Changing a nanobody against an acyl carrier protein

The target is an acyl carrier protein from Kitasatospora, or possibly one domain of it.

Target sequence: MTDIASEQIPDVISQLVNLIAPTKKDRIGPDTKLVSELGYHSLAMVQMGLTLEDVFEFDGLPQERASALETVQEITDLVRELLDEGEGVLPTVDHLQSIVVPLGGDWPPAS

Starting nanobody, numbered sequentially like the target: DVQLVESGGGLVQPGGSLRLSCAASESILGINVMAWYRQGPGEQRELVAVILAGGIKVYADSVKGRFTISRDNAKNMVYLLMSNLRPEDTAVYYCNRGVRPPWGQGTQVTVSS

Folding the sequences together gives this model.
């Protein structure tokens, strides 16, 4: 059973963001904006929050914090902050795959 | 783990209505989000509707105005009332408290003349 390493968090977040995005982009970086560049609407923002809760096993991600996120990096920073505070856990590869595969993704991502 | 069992699907004509039910094995009173997903033939599973704590409801654009999500905490039930159904609504419908396994078996909705 292989755990996701903490240095892989940005890659995991980028994969999840792209998987959920209503508008796909070829490149997703830390400054990529969720709403204006990826088309995130209210339901997509809810789905992102639910996905983060399930992947990292957070116990109730506050919607006000989730709705305030504007960029991919801000998501990464929030996840790191919560994990540093002892909230949630880094997922195993199997756990991450169990979440992304039904949604049409993969881990690690196909080139 | 909360077990969720979907029911209420069936074959309906375009323009018809169905009410889907999701029975939970445990109290849903403390669950902040309940959701309905669907997966059409050869398609990815997609989020259709959510009901948040406090009763706020959010819908995919494709079903807004036609579908209504609700929950009955006393009965541990979540519902999806579907009206004015279209062939593109044909899918297996799933309820979930997030995106996490295990998924139930779902309930098939087929909209065909």
């Amino acid at each position: 059973m292989t755990d996701i390493a903490s240095e892989q968090i940005p890659d995991v977040i980028s994969q999840l963001v792209n998987l959920i995005a209503p508008t796909k982009k070829d490149r997703i970086g830390p400054d990529t904006k969720l709403v204006s560049e990826l088309g995130y609407h209210s339901l997509a923002m809810v789905q992102m929050g639910l996905t983060l809760e399930d992947v990292f096993e957070f116990d109730g991600l506050p919607q006000e914090r989730a709705s305030a996120l504007e960029t991919v990096q801000e998501i990464t920073d929030l996840v790191r902050e919560l994990l540093d505070e002892g909230e949630g856990v880094l997922p195993t590869v199997d756990h991450l795959q169990s979440i992304v595969v039904p949604l049409g993704g993969d881990w690690p991502p196909a080139s | 783990d909360v077990q969720l069992v979907e029911s209420g699907g069936g074959l309906v004509q375009p323009g018809g209505s169905l009410r889907l039910s999701c029975a939970a094995s445990e109290s849903i009173l403390g669950i902040n989000v309940m959701a309905w997903y669907r997966q059409g033939p050869g398609e990815q599973r997609e989020l259709v509707a959510v009901i948040l704590a406090g009763g706020i409801k959010v819908y995919a654009d494709s079903v807004k105005g036609r579908f209504t999500i609700s929950r009955d905490n006393a009965k541990n039930m979540v519902y999806l009332l579907m009206s004015n159904l279209r062939p593109e609504d044909t899918a297996v419908y799933y309820c979930n408290r997030g995106v996490r396994p295990p998924w139930g078996q779902g309930t098939q909705v087929t909209v065909s003349s």

Every structure and effect described here is a computed prediction, unconfirmed by experiment.

With I56R in place, the target is predicted to be engaged worse than by the starting nanobody, which remains our working design. I56, in the binder's CDR2, has no consistent contact with the target, and the arginine mutant cannot be placed with confidence. The contacts leave this loss unexplained.

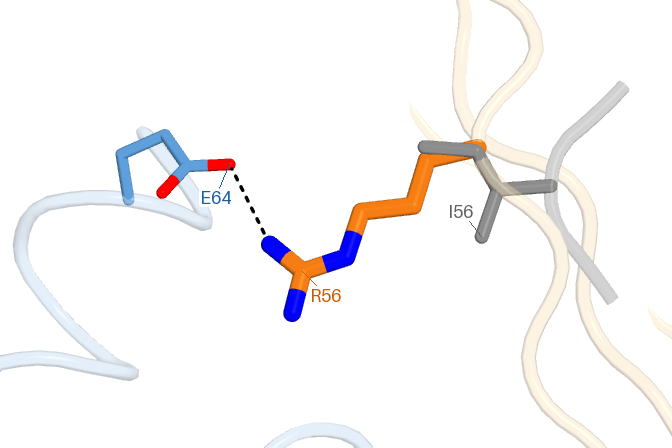
I56R with target E64, showing the old side chain in gray, the new one in orange and the target's residues in blue. Dashes in these pictures mark polar contacts in a single prediction; a bond that most other predictions lack is treated as absent in the text.

Predicted affinity improves after V33G, and we keep the change. In CDR1, valine rests against target L50, which glycine only grazes. Binder N32 gains a hydrogen bond to target E53, while binder V50 loses target L43. Removing the branched side chain may let the loop settle closer to E53.

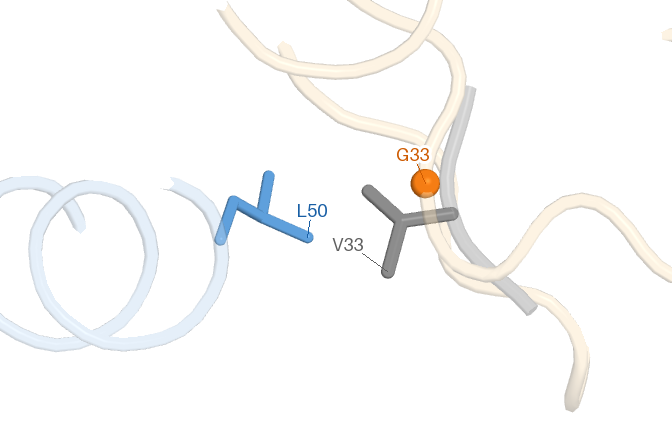
V33G with target L50.

Carrying P101L, the binder plausibly binds worse in the prediction. The CDR3 proline lies against target S98, whereas leucine finds no lasting partner. Binder V99 also stops packing with target D54, and binder W103 with target P102. Proline's ring restricts the backbone and may hold these neighbors in position.

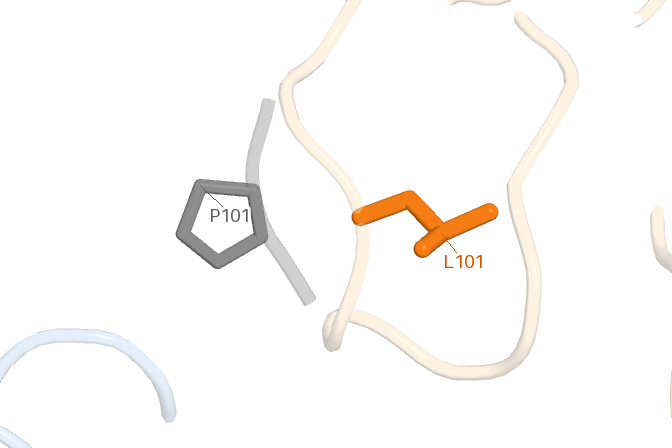
P101L, with the old binder laid onto the new pose.

If we introduce G98A, we expect looser binding. This CDR3 glycine just brushes target D54. Alanine presses against target L50 and binder V50 regains target L43, but binder W103 loses target P102. Even a methyl group may be enough to shift the loop.

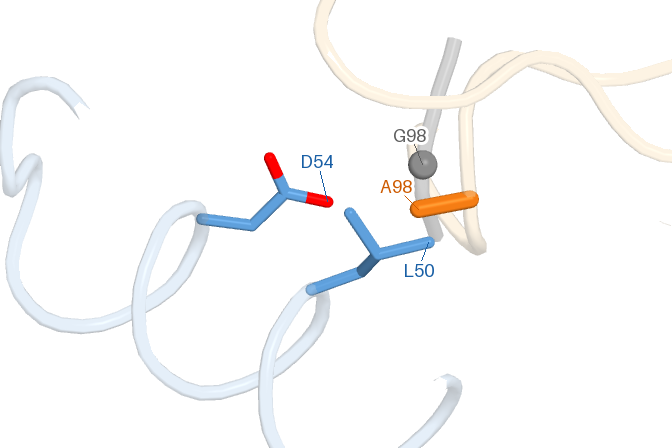
G98A with target L50 and D54.

With G55D+V99T, predicted affinity rises, and this mutant becomes the working design. Binder position 55, in CDR2, has no regular contact either way. In CDR3, V99 meets target T51, D54 and I99, with a backbone hydrogen bond to D54. Threonine keeps T51 and that bond, gives up the other packing, and adds a hydrogen bond to D54. Binder L52 also gains target V46. A hydroxyl suits a carboxylate partner, but neither change is tested alone, so we cannot assign the credit.

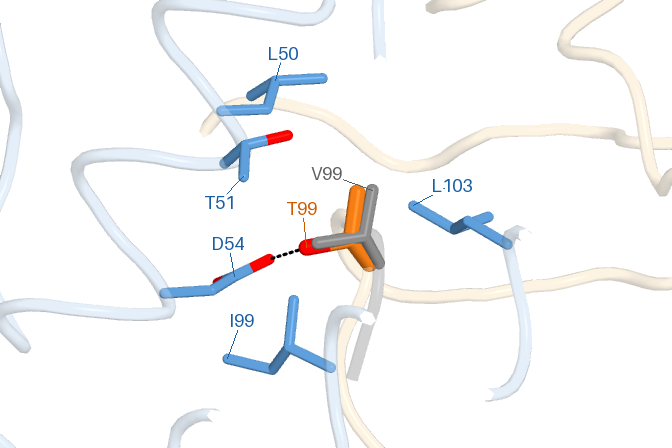
V99T with target L50, T51, D54, I99 and L103.

With P101D in place, the modelled engagement is far worse than the working design's. Proline's contact with target S98 gives way to a complex with no reliable arrangement. Aspartate removes the ring and brings negative charge toward an acidic target, and both may hurt.

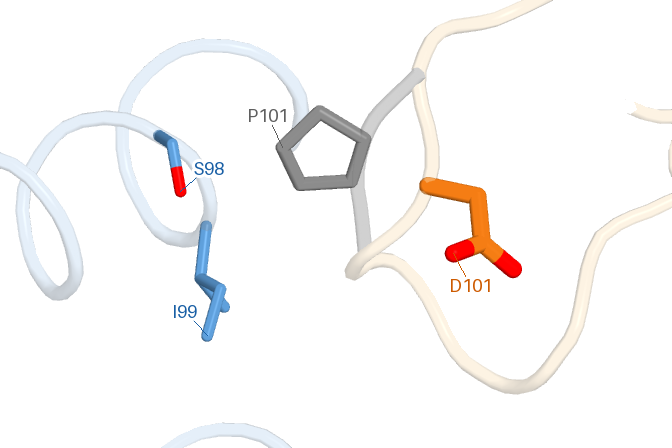
P101D with target S98 and I99.

Predicted affinity drops sharply after G98Y. Tyrosine, like glycine, only skims target L50 and D54. Meanwhile binder T99 loses target T51 and its backbone bond to D54, and binder P101 leaves target S98. The bulky ring seems to displace CDR3 while offering nothing in return.

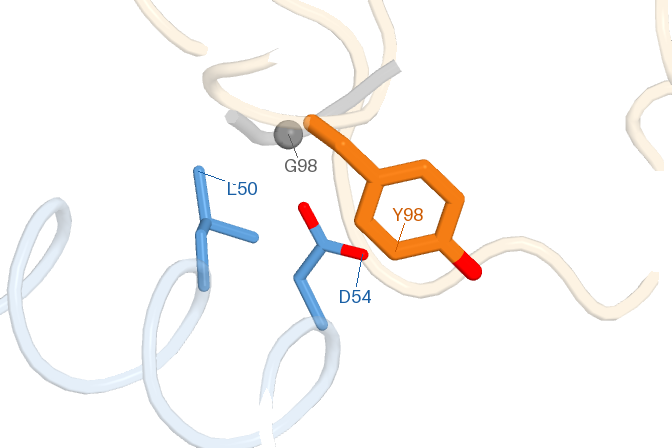
G98Y with target L50 and D54.

The R100W mutant is expected to bind far worse. Arginine in CDR3 lies against target D54 and forms a salt bridge with it, while tryptophan yields no trustworthy pose. Both charge and shape change here, so this mutant alone cannot tell us which matters.

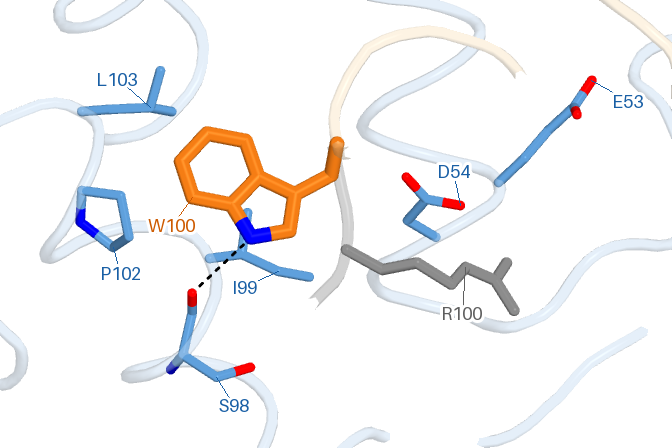
R100W with target E53, D54, S98, I99, P102 and L103.

If we introduce L52S+V58T, the prediction is much looser binding. Both positions are in CDR2. Serine loses leucine's contact with target V46, and threonine touches target L43 and V46 where valine touched S42 and L43. Putting hydroxyls against this greasy patch is probably costly, though we cannot separate the two changes.

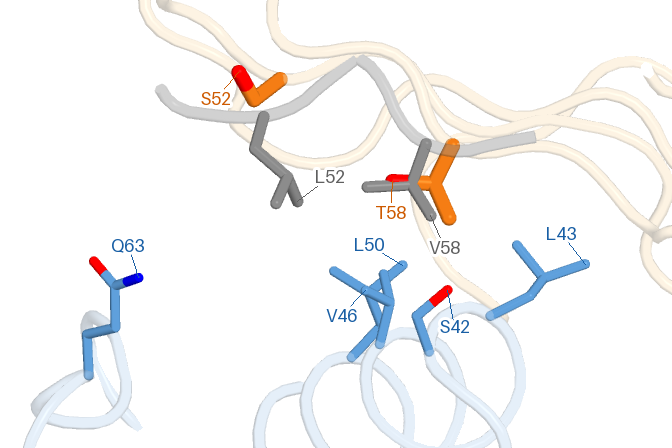
L52S+V58T with target S42, L43, V46, L50 and Q63.

With V58I, predicted affinity stays about where it was, and we retain valine. Isoleucine sits against the same target residues, S42 and L43. The site appears to tolerate an extra carbon in a branched hydrophobic side chain without rewarding it.

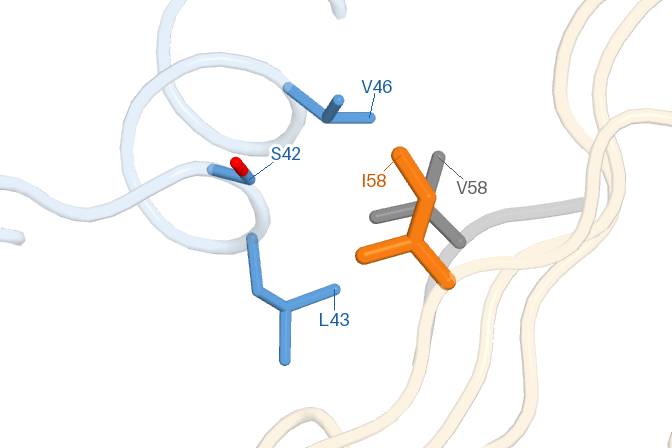
V58I with target S42, L43 and V46.

With R100L in place, the target is predicted to be engaged better, so the working design takes leucine. It stays against target D54 but gives up the salt bridge. That bridge is therefore dispensable, which suggests tryptophan's problem was its size or shape. Exposed ion pairs often contribute little, because both charges must shed water to meet.

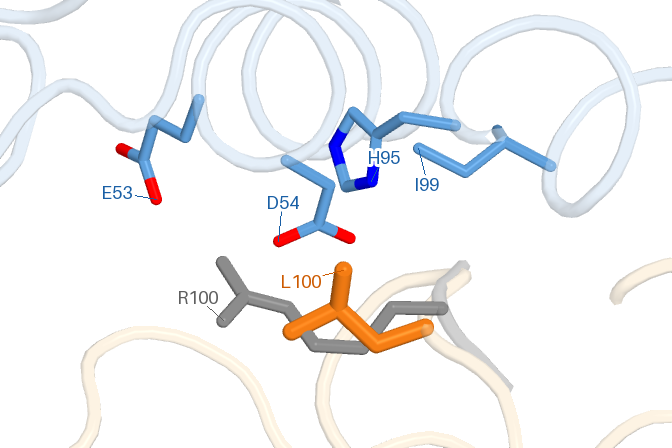
R100L with target E53, D54, H95 and I99.

Computed affinity improves after G33K, which we also carry forward. Where glycine hardly reaches target L50, lysine lays its carbon chain along it and forms salt bridges with target E53 and D54. Binder Q44 trades contact with target G104 for a hydrogen bond to the backbone of target L103, and binder V50 and L52 lose target V46. Lysine seems to match a hydrophobic spot bordered by acids, where valine could serve only the hydrophobic part.

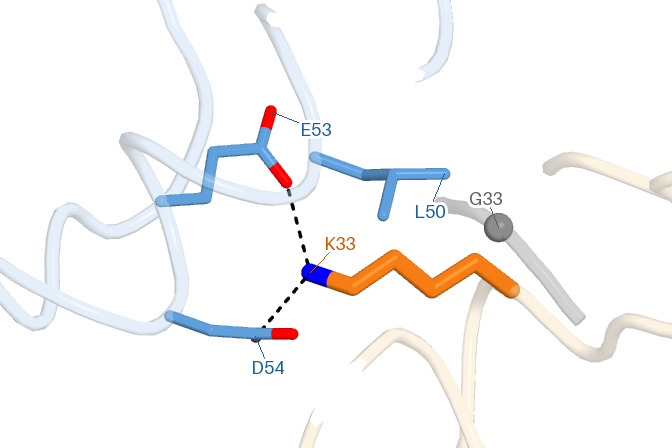
G33K with target L50, E53 and D54.

Carrying P101T, the binder is modelled as binding worse. Threonine preserves the contact with target S98, but binder L100 loses target I99, which it reaches in the working design, and binder Q44 reverts from the L103 bond to touching G104. Touching S98 is apparently not enough, and all three replacements point to proline's role in shaping the loop.

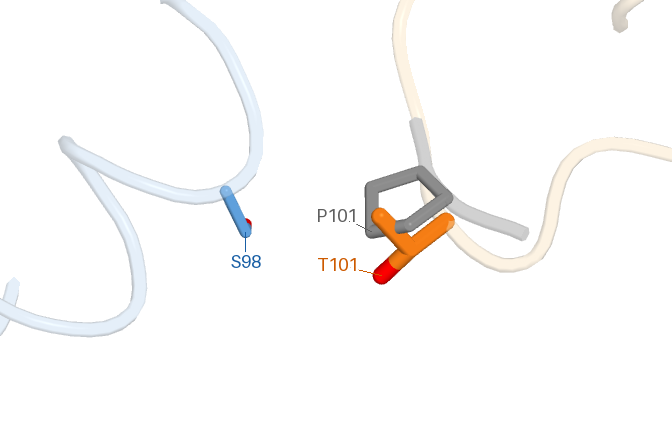
P101T with target S98.

If we introduce R97H, we expect looser binding. This CDR3 arginine is only marginally in contact with target D54, and histidine makes no stable contact. Binder Q44 also loses its bond to target L103. Shorter and mostly neutral, histidine may forfeit an attraction to the acidic surface.

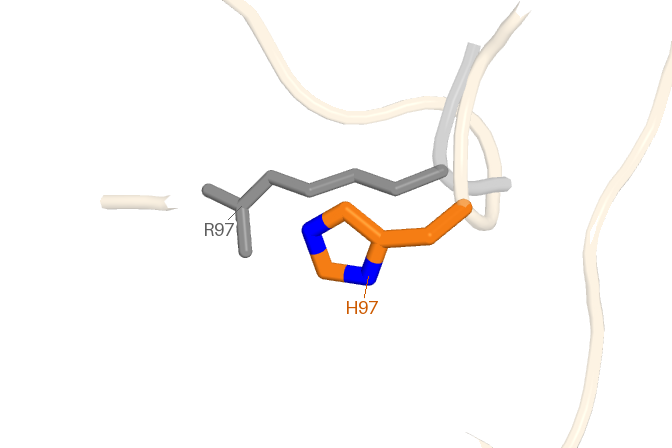
R97H in close-up, with no target residue near enough to draw.

With Y59Q, predicted affinity stays roughly level, and the working design keeps tyrosine. Either side chain at this CDR2 position only grazes target L43, consistent with a peripheral site that asks little of it.

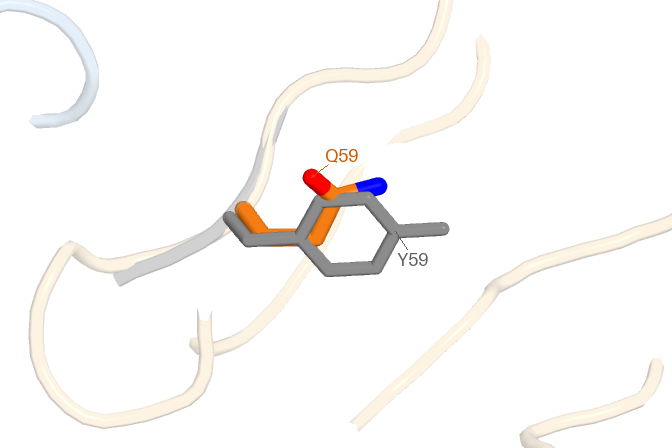
Y59Q in close-up, with no target residue near enough to draw.

With G98Q in place, predicted engagement is far worse than the working design's. Glutamine replaces glycine's faint contacts with packing against target L50 and D54, and hydrogen bonds to D54 and the L50 backbone. However, binder K33 loses its bridge to D54 and binder T99 loses target T51. New contacts can displace more useful ones. As with alanine and tyrosine, there seems to be no room for a side chain.

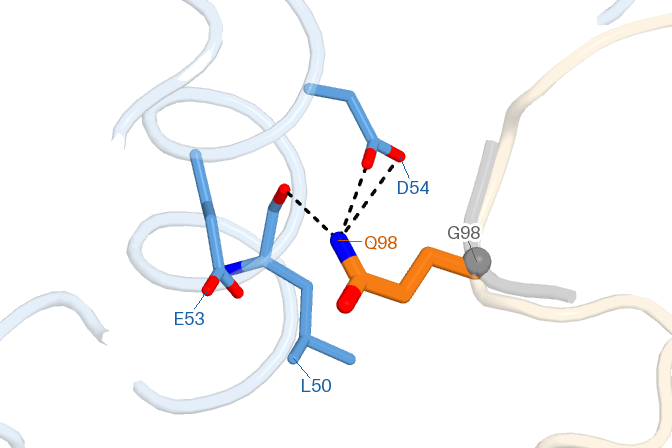
G98Q with target L50, E53 and D54.

Predicted affinity is reduced after L100R, so leucine stays. Arginine restores the salt bridge to target D54 but gives up target I99. Binder T99 exchanges a hydrogen bond to D54 for packing, binder W103 loses target L103, and binder V50 regains target V46. Leucine is thus preferred both with and without K33, probably because it fits the nonpolar surface beside D54.

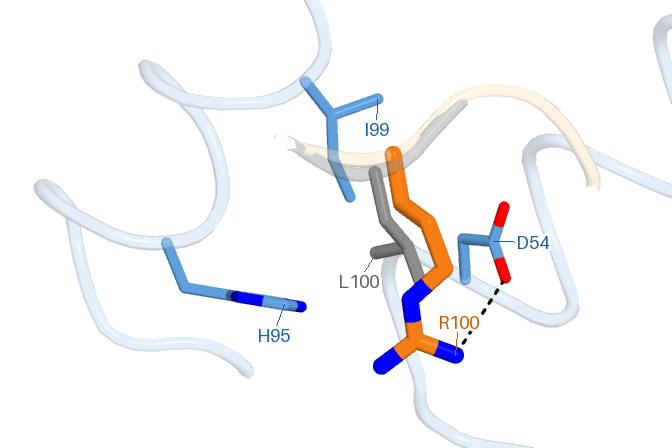
L100R with target D54, H95 and I99.

The best design overall carries V33K+G55D+V99T+R100L. It has a confidently modelled interface and is predicted to bind far better than the start.

Final sequence: DVQLVESGGGLVQPGGSLRLSCAASESILGINKMAWYRQGPGEQRELVAVILAGDIKVYADSVKGRFTISRDNAKNMVYLLMSNLRPEDTAVYYCNRGTLPPWGQGTQVTVSS

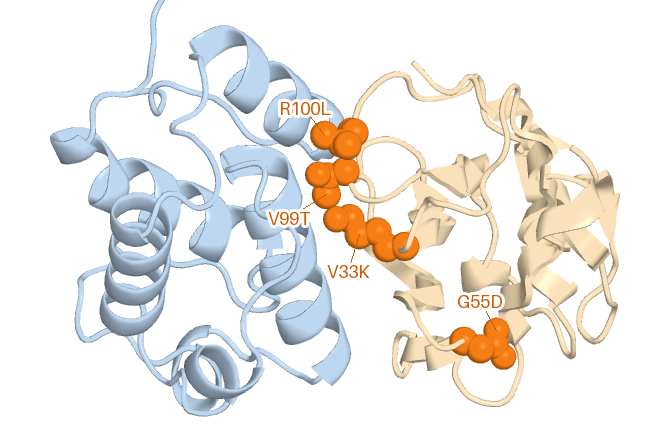
The final complex, with the target in pale blue, the binder in pale orange and side chains that differ from the start as orange spheres.

The predictions favor a binder that pairs with the target's acidic E53 and D54 while covering the hydrophobic helical surface around them. Binder position 33 does best with lysine, which spans L50 and both acids. In CDR3, position 100 prefers leucine against D54 and I99, supported by G98, P101 and R97. Threonine at 99 meets T51 and hydrogen bonds to D54, although its benefit is seen only together with D55.

Hydrophobic residues carry most of the rest. Binder L47 covers target L43 and Q47, and binder V58 covers L43 and V46, with isoleucine about as good. The framework's Y37 and W103 meet target L103, W103 also meets P102, and Q44 bonds to the L103 backbone, though none of the framework positions is varied here.

The predictions argue against a side chain at binder position 98, replacing P101, tryptophan or arginine at 100, histidine at 97, arginine at 56, and making 52 and 58 polar together. They favor new polar contacts where these leave the surrounding CDR3 fit intact.